# Substitutions in a minibinder against a bacterial Aha1-like protein

The target is a bacterial Activator of Hsp90 ATPase homologue 1/2-like C-terminal domain-containing protein: MNAVAQVVAKAEMLIRRPIAEVFEAFVDPAITARFWFSRGDARLEAGKRLRWHWDMYGVSQEIEVKDLQTNRRILIEWPNGDSNPSQVEWLFEELPGAGTFVSIRNSGFVGTPEEVIPRVVDATEGFTLVLAGLKACLEHGIALNLVADRFPRGLDG

The starting binder has 65 residues: MSKHKKRELLVLVERRGDYLLLKDENSGQTFVLTKEEVVELVKIANAGQDDELEKFEGTEEEFRQ

Predicted complex (target, then binder):
Amino acid sequence: MNAVAQVVAKAEMLIRRPIAEVFEAFVDPAITARFWFSRGDARLEAGKRLRWHWDMYGVSQEIEVKDLQTNRRILIEWPNGDSNPSQVEWLFEELPGAGTFVSIRNSGFVGTPEEVIPRVVDATEGFTLVLAGLKACLEHGIALNLVADRFPRGLDG
Amino acid sequence: MSKHKKRELLVLVERRGDYLLLKDENSGQTFVLTKEEVVELVKIANAGQDDELEKFEGTEEEFRQ
């Protein structure tokens, strides 16, 4: 079988808060909705399907939680513009005295290279804004609305 | 002859205008490419022409100029 090149979206950021708080911010949709989607149906739970809603855009996506390791890892699958899901992985690392280093990785995009590369760019930029919003929220108590304000005219805009 | 399964996980690090900075996660090798060149890179890798991949190498300093 021939080797296959994959291009992966990755966004990383130090969040200057304890690892349990940072991890919980992605598990509890009441917290996540302060910086990312507008609402989620349930807490993340391994093996479960649930729906995230971006009400500011009138869209939603079902996601499947594939792995949840407290204070260490979240792995989900979600749609990537066709019927085949891609994967999103969070890794959390405590940096003693500094906070929590969060690494978000979106991989497994399927399609022609022409279809995939724009999605990788979009995901890289999108997750960077998610991490920036998280930082403002947890460190400073500020809602920046970065996700909504990225596309003020809508996703097709 | 023998086929080598090559684990090519190229991480998109940053976009600046028409150029993308990518990094091979295993080797640390970097690439500075337009979107069209990334498409070509992926096609070359999928065709098993691994010796053609070196042409696409670039540095972070070049990217930031």
């Amino acid at each position: 079988m021939n080797a296959v090149a994959q291009v992966v979206a990755k966004a990383e950021m130090l969040i200057r808060r304890p690892i349990a708080e940072v991890f919980e911010a992605f598990v509890d949709p009441a917290i996540t909705a302060r910086f990312w989607f507008s609402r989620g149906d349930a807490r993340l739970e391994a093996g479960k399907r649930l729906r995230w809603h971006w009400d500011m855009y009138g869209v939603s996506q079902e996601i499947e939680v594939k792995d949840l390791q407290t204070n260490r890892r979240i792995l989900i699958e979600w749609p990537n513009g066709d019927s085949n899901p891609s994967q999103v992985e969070w890794l959390f690392e405590e940096l003693p005295g500094a906070g929590t280093f969060v690494s978000i990785r979106n991989s497994g995009f399927v399609g022609t290279p022409e279809e995939v590369i724009p999605r990788v760019v979009d995901a890289t930029e999108g997750f960077t804004l998610v991490l920036a919003g998280l930082k403002a929220c947890l460190e400073h108590g500020i809602a920046l609305n970065l996700v909504a304000d990225r596309f003020p005219r809508g996703l097709d805009g | 002859m023998s086929k080598h399964k090559k684990r090519e996980l190229l991480v998109l690090v940053e976009r600046r205008g028409d150029y993308l900075l990518l990094k091979d996660e295993n080797s640390g090798q970097t690439f500075v490419l337009t979107k069209e060149e990334v498409v070509e890179l992926v096609k070359i890798a999928n065709a098993g022409q691994d010796d053609e991949l070196e042409k696409f190498e670039g540095t972070e300093e070049e990217f930031r100029q």

The site combines the target's N-terminal loop and strand, around Val4 to Lys10, with a helical surface from Pro113 to Glu125. The binder's first strand forms backbone hydrogen bonds with target Gln6 and Val8, while its first helix lies against target Pro113, Glu114 and Ile117. All structures and binding outcomes here are computed, not measured.

## Trial 1: K6R

True or false: K6R would boost the binder's affinity.

Prediction: False; computed affinity stays about level. Binder Lys6, in a loop, has no stable partner, and arginine keeps its charge while only grazing target Ala3. The starting design remains the incumbent, the best so far and the basis for the next trial.

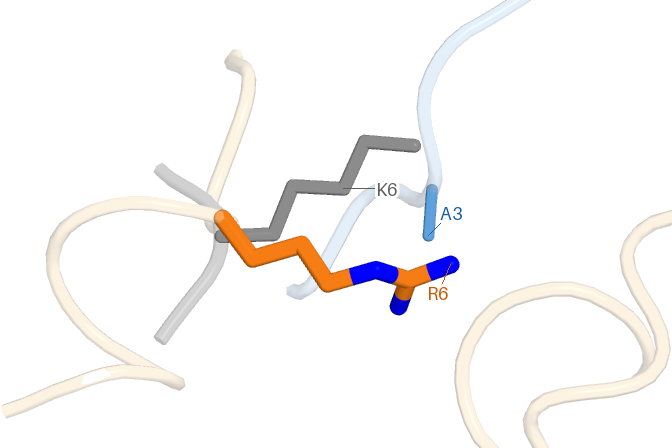
K6R near target Ala3, with the old side chain gray, the new one orange and target residues blue. In every panel, a dashed line is a polar contact in that particular model; the text goes by what most predictions agree on, which may be fewer bonds.

## Trial 2: K3Q, H4Y, K5Y and E8D

Do K3Q, H4Y, K5Y and E8D cost any binding?

Prediction: Yes, modelled binding weakens. The variant cannot be placed reliably on the target. Of the replaced residues, Glu8 does most, touching target Ala5 and pairing with the backbone of target Gln6, but no single substitution can be blamed.

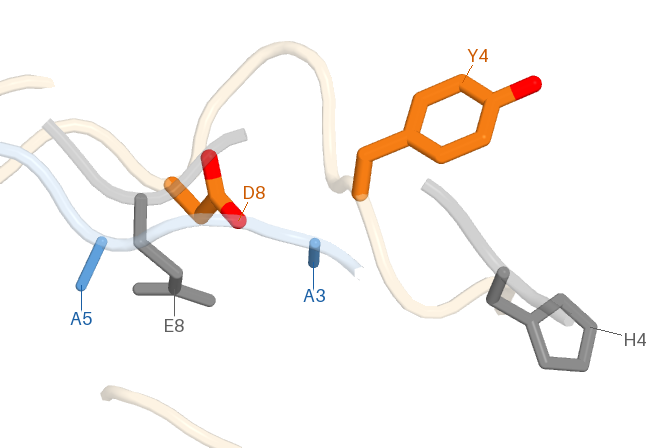
E8D and H4Y near target Ala3 and Ala5, overlaid on the incumbent's pose.

## Trial 3: V39N

Statement: V39N would impair recognition of the target. True?

Prediction: Not true; predicted recognition stays steady. Binder Val39 rests against target Pro113 and Glu114, whereas asparagine keeps only Pro113. Contacts elsewhere both form and break, perhaps balancing out, and the incumbent keeps valine.

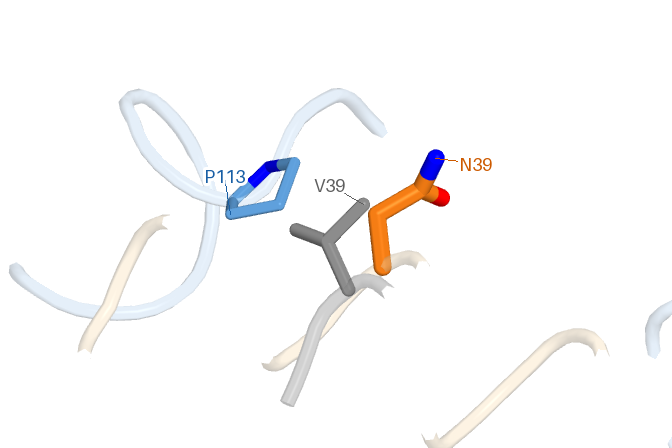
V39N beside target Pro113, with the old binder overlaid on the new pose.

## Trial 4: R15I

In which direction does R15I push binding?

Prediction: Upward, and the variant becomes the incumbent. On the binder's first strand, Arg15 forms a salt bridge with target Glu125; isoleucine instead packs against Thr124 and Glu125. A branched, strand-favoring side chain may be worth more here than a flexible charged one, even though binder Glu25 loses its salt bridge to target Lys10.

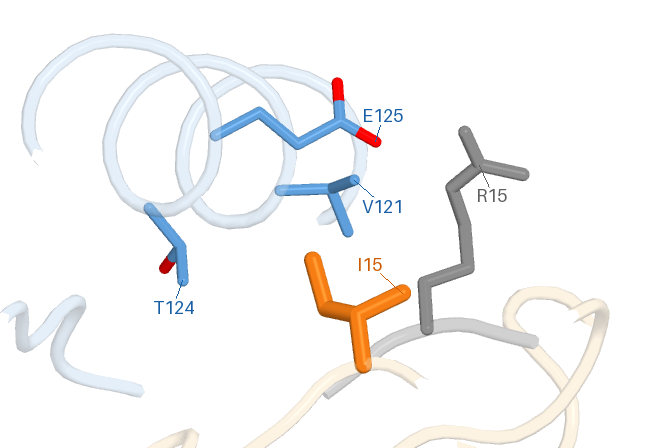
R15I with target Val121, Thr124 and Glu125.

## Trial 5: V38A

Would V38A help or hurt the interaction?

Prediction: Help, by a large computed margin, so Ala38 is carried forward. Both valine and alanine touch target Ile117 from the binder's first helix, and two strand contacts disappear, so the contacts alone do not explain the gain. The smaller side chain may let the helix settle more comfortably.

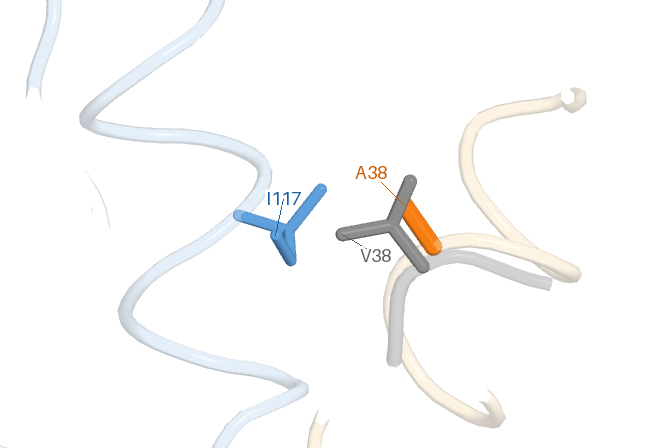
V38A beside target Ile117.

## Trial 6: K6V, L10E, K35W and V39N

True or false: K6V, L10E, K35W and V39N together would boost affinity.

Prediction: False; expected affinity falls sharply. No dependable bound arrangement emerges. In the incumbent, binder Leu10 pairs through its backbone with target Gln6 and Val8, while binder Lys35 and Val39 meet the helical surface. A charge at 10 or bulk at 35 could be responsible, but the trial cannot separate the substitutions.

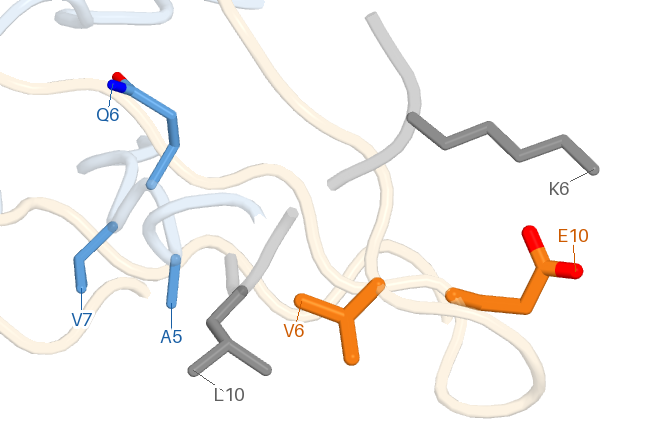
L10E and K6V near target Ala5, Gln6 and Val7, overlaid on the incumbent's pose.

## Trial 7: R7V, I15M, L22F and N46E

Do R7V, I15M, L22F and N46E cost any binding?

Prediction: No cost; modelled binding holds, and the incumbent stands. Methionine keeps isoleucine's contacts with target Val121, Thr124 and Glu125. Binder Phe22 engages target Val7 more fully than leucine does, while position 7 gives up target Ala3 and position 46 loses its hydrogen bond to target Ala5. These changes may offset one another.

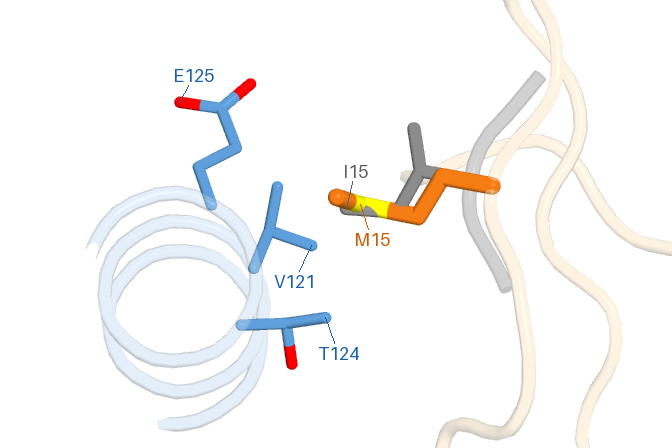
I15M with target Val121, Thr124 and Glu125.

## Trial 8: K35F

Statement: K35F would impair recognition. True?

Prediction: True, recognition is expected to suffer. Lys35, on the binder's first helix, touches target Val121, and phenylalanine adds Ile117 and Pro118. Added contact does not account for a loss; possibly the rigid ring fits this surface less well than a flexible chain.

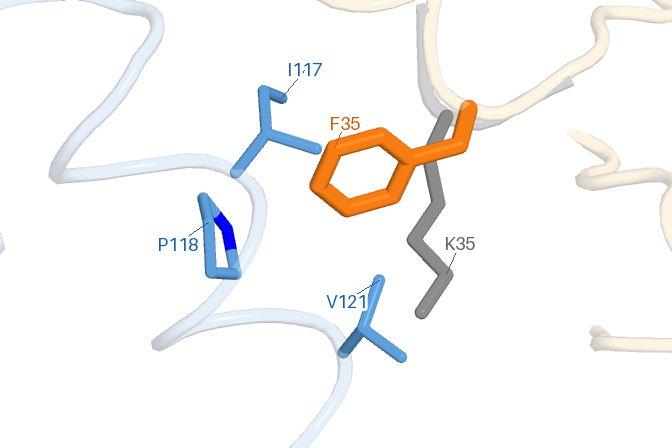
K35F with target Ile117, Pro118 and Val121.

## Trial 9: K35Q

In which direction does K35Q push binding?

Prediction: Nowhere; computed binding stays put, and lysine remains. Glutamine moves the contact from target Val121 to Ile117. This suggests that the positive charge is dispensable when the side chain stays slender and flexible.

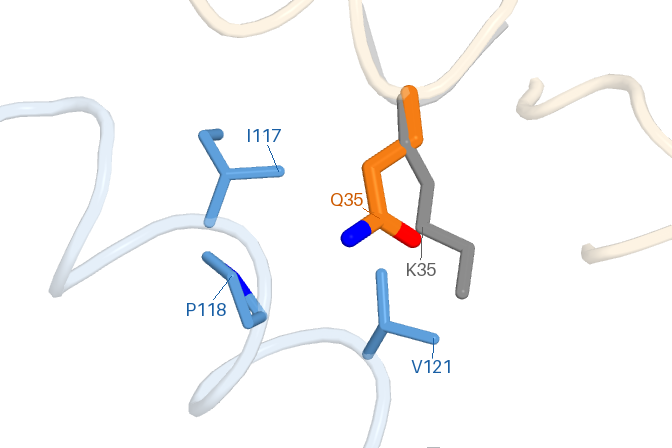
K35Q with target Ile117, Pro118 and Val121.

## Trial 10: L12D

Would L12D help or hurt the interaction?

Prediction: Hurt, and severely. Binder Leu12 hydrogen-bonds to target Val8 through its backbone and nestles its side chain against target Val120, Val121 and Thr124. With aspartate, the binder's placement becomes uncertain. Burying a charge in this largely nonpolar patch is probably costly.

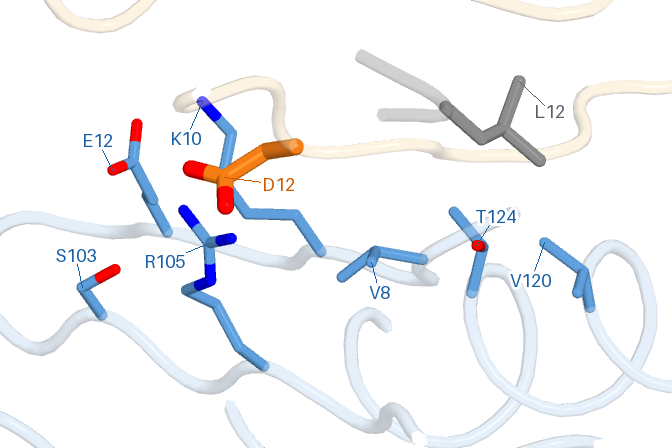
L12D overlaid on the incumbent's pose, near target residues including Val8, Val120 and Thr124.

## Trial 11: L20H

True or false: L20H would boost affinity.

Prediction: False; predicted affinity goes down. Leu20, on the binder's second strand, sits against target Val121, which histidine only brushes. The more polar ring seems a poorer partner for valine's methyl groups.

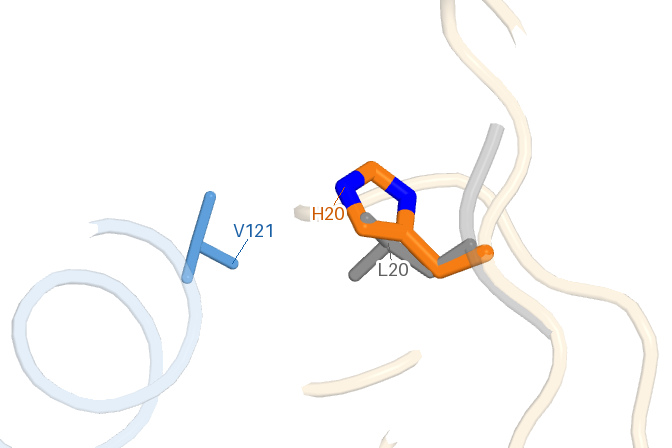
L20H beside target Val121.

## Trial 12: L12W

Does L12W cost any binding?

Prediction: Yes, a great deal of modelled binding is lost. Leucine's fit against target Val120, Val121 and Thr124 gives way to a complex too uncertain to interpret. Tryptophan is hydrophobic but much larger, so, taken with L12D, the result suggests that both size and polarity matter here.

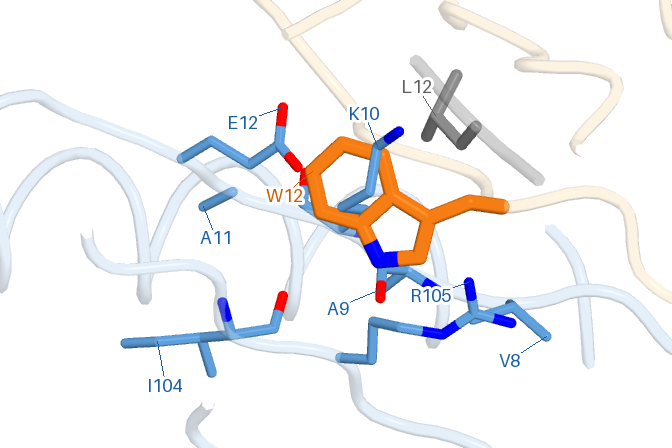
L12W overlaid on the incumbent's pose, near target residues including Val8, Lys10 and Arg105.

## Trial 13: V42W

Statement: V42W would impair recognition. True?

Prediction: True, predicted recognition is badly impaired. Val42, on the binder's first helix, touches target Pro113. Tryptophan also reaches target Gln6, Val7, Val116 and Ile117, but its bulk may wedge the partners out of their preferred fit. More contact need not mean better packing.

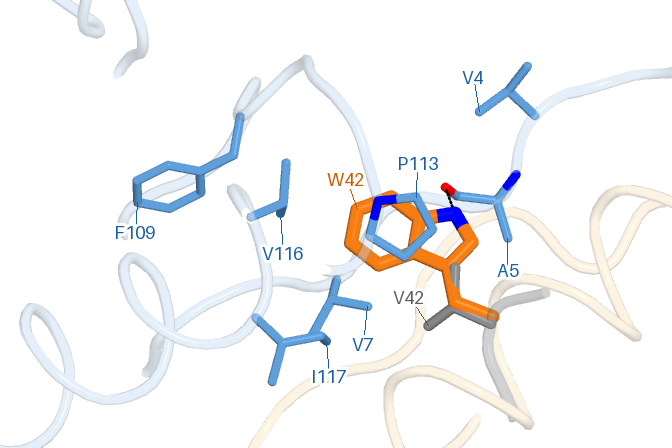
V42W among target residues including Val7, Pro113, Val116 and Ile117.

## Trial 14: V13E

In which direction does V13E push binding?

Prediction: Upward, and Glu13 joins the incumbent. Val13, on the binder's first strand, has no lasting target contact, whereas glutamate forms a salt bridge with target Lys10. Giving that lysine an oppositely charged partner probably explains the computed gain.

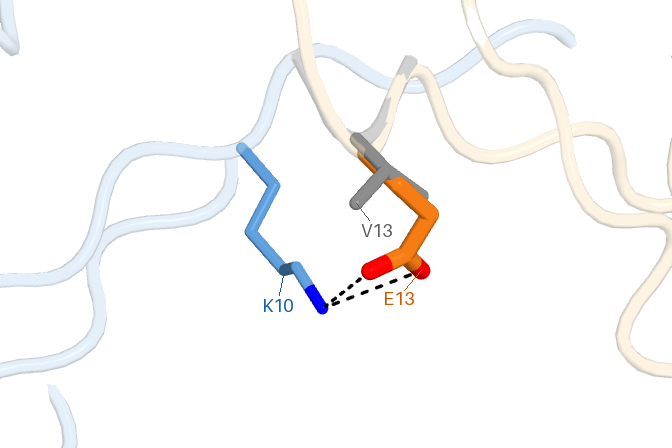
V13E beside target Lys10.

## Trial 15: R7P

Would R7P help or hurt the interaction?

Prediction: Neither, really, so proline is not adopted. Binder Arg7 lies against target Gln6, while proline merely skims target Ala5. This loop side chain appears to contribute little.

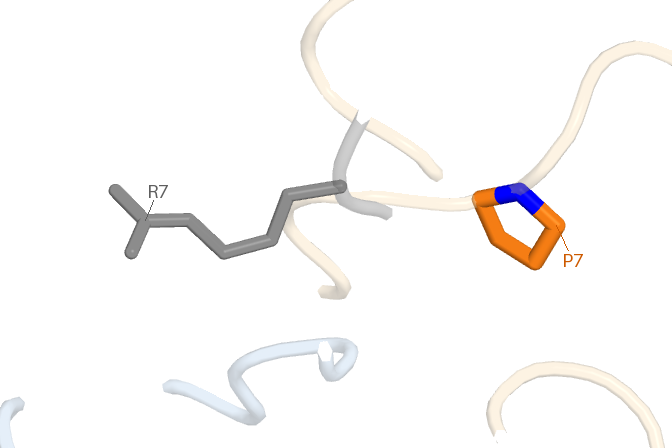
R7P with the old binder overlaid on the new pose and no target residue near enough to draw.

## Trial 16: R7V, V32I, L33A and K35Q

True or false: R7V, V32I, L33A and K35Q together would boost affinity.

Prediction: True, computed affinity goes up, and all four enter the incumbent. Binder Gln35 keeps lysine's contact with target Val121 and adds Ile117, while position 7 trades target Gln6 for a faint touch on Ala5. Positions 32 and 33, on the third strand, make no consistent target contact before or after, so any effect of theirs is probably indirect. With K35Q alone neutral on an earlier incumbent, the credit stays with the group.

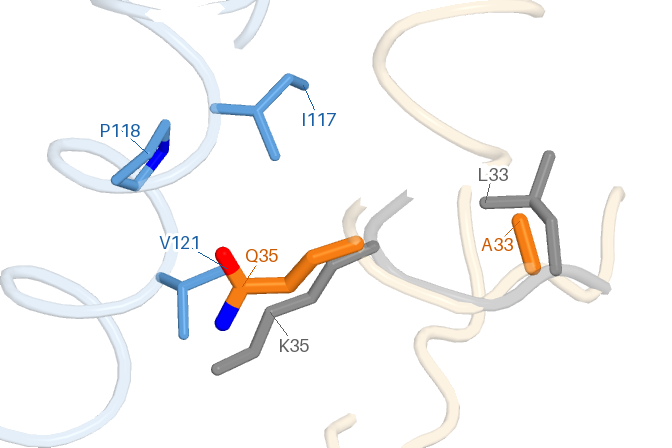
K35Q and L33A with target Ile117, Pro118 and Val121.

## Trial 17: K6R

Does K6R cost this incumbent any binding?

Prediction: No cost; expected binding holds, and lysine stays. Binder Lys6 only grazes target Ala3, and arginine finds no stable partner. As in trial 1, the position looks peripheral.

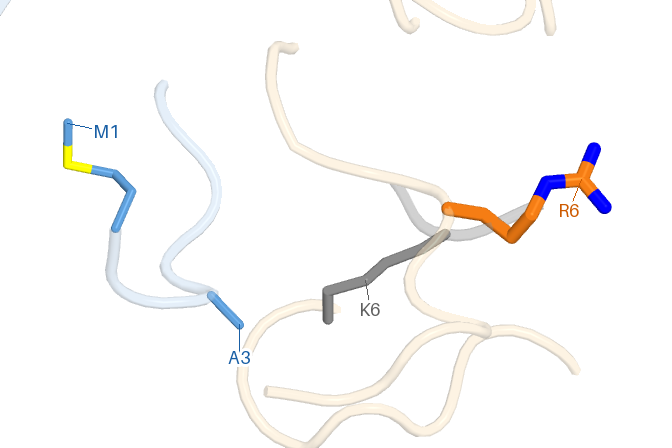
K6R near target Met1 and Ala3.

## Trial 18: E8L, N46D, A47E and K55P

Statement: E8L, N46D, A47E and K55P would impair recognition. True?

Prediction: True, modelled recognition is impaired. Binder Leu8 keeps the backbone bond to target Gln6 and adds contacts with Val4 and Ala5. Binder Asp46 hydrogen-bonds to the backbone of both these residues, where asparagine bonds only to Ala5. However, binder Leu9 loses its packing against target Gln6 and Val8. Positions 47 and 55 stay off the interface, though proline could disturb the second helix. The cause remains unresolved.

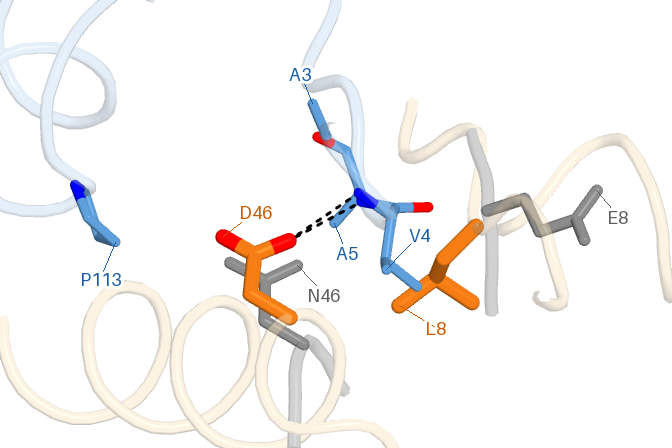
N46D and E8L with target Ala3, Val4, Ala5 and Pro113.

## Trial 19: E25D

In which direction does E25D push binding?

Prediction: Nowhere; predicted binding stays put, and glutamate remains. Glu25, in a binder loop, forms a salt bridge with target Arg105, which the shorter aspartate scarcely reaches. That bridge apparently adds little.

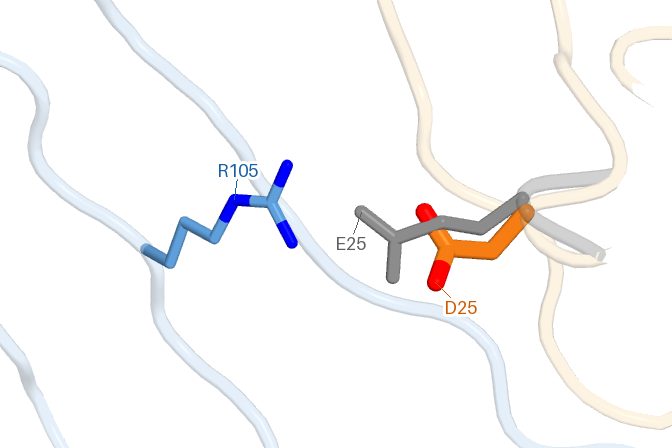
E25D beside target Arg105.

## The resulting design

The best design overall carries R7V, V13E, R15I, V32I, L33A, K35Q and V38A. It is predicted to bind far better than the start, with a confidently modelled interface.

Its sequence is: MSKHKKVELLVLEEIRGDYLLLKDENSGQTFIATQEEAVELVKIANAGQDDELEKFEGTEEEFRQ

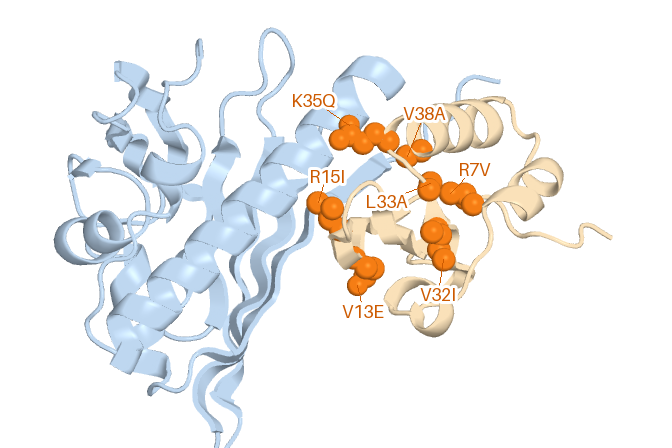
The final complex, with the target pale blue, the binder pale orange and side chains that differ from the start as orange spheres.

## What this target wants from a binder

The predictions favor backbone pairing between binder positions 8, 10 and 12 and target Gln6 and Val8, supported by medium-sized hydrophobic side chains. Binder Leu12 covers target Val120, Val121 and Thr124, binder Leu20 meets Val121, and binder Ile15 does better than arginine against Thr124 and Glu125. Glutamate is favored at 13, opposite target Lys10, whereas the salt bridge from position 25 and the loop side chains at 6 and 7 seem to matter little.

Along the binder's first helix, the predictions favor modest size: alanine at 38 against target Ile117, valine at 42 against target Pro113, and flexible glutamine or lysine at 35. They argue against aspartate at 12, histidine at 20, and bulky aromatic rings at 12, 35 or 42, even where a ring touches more of the target.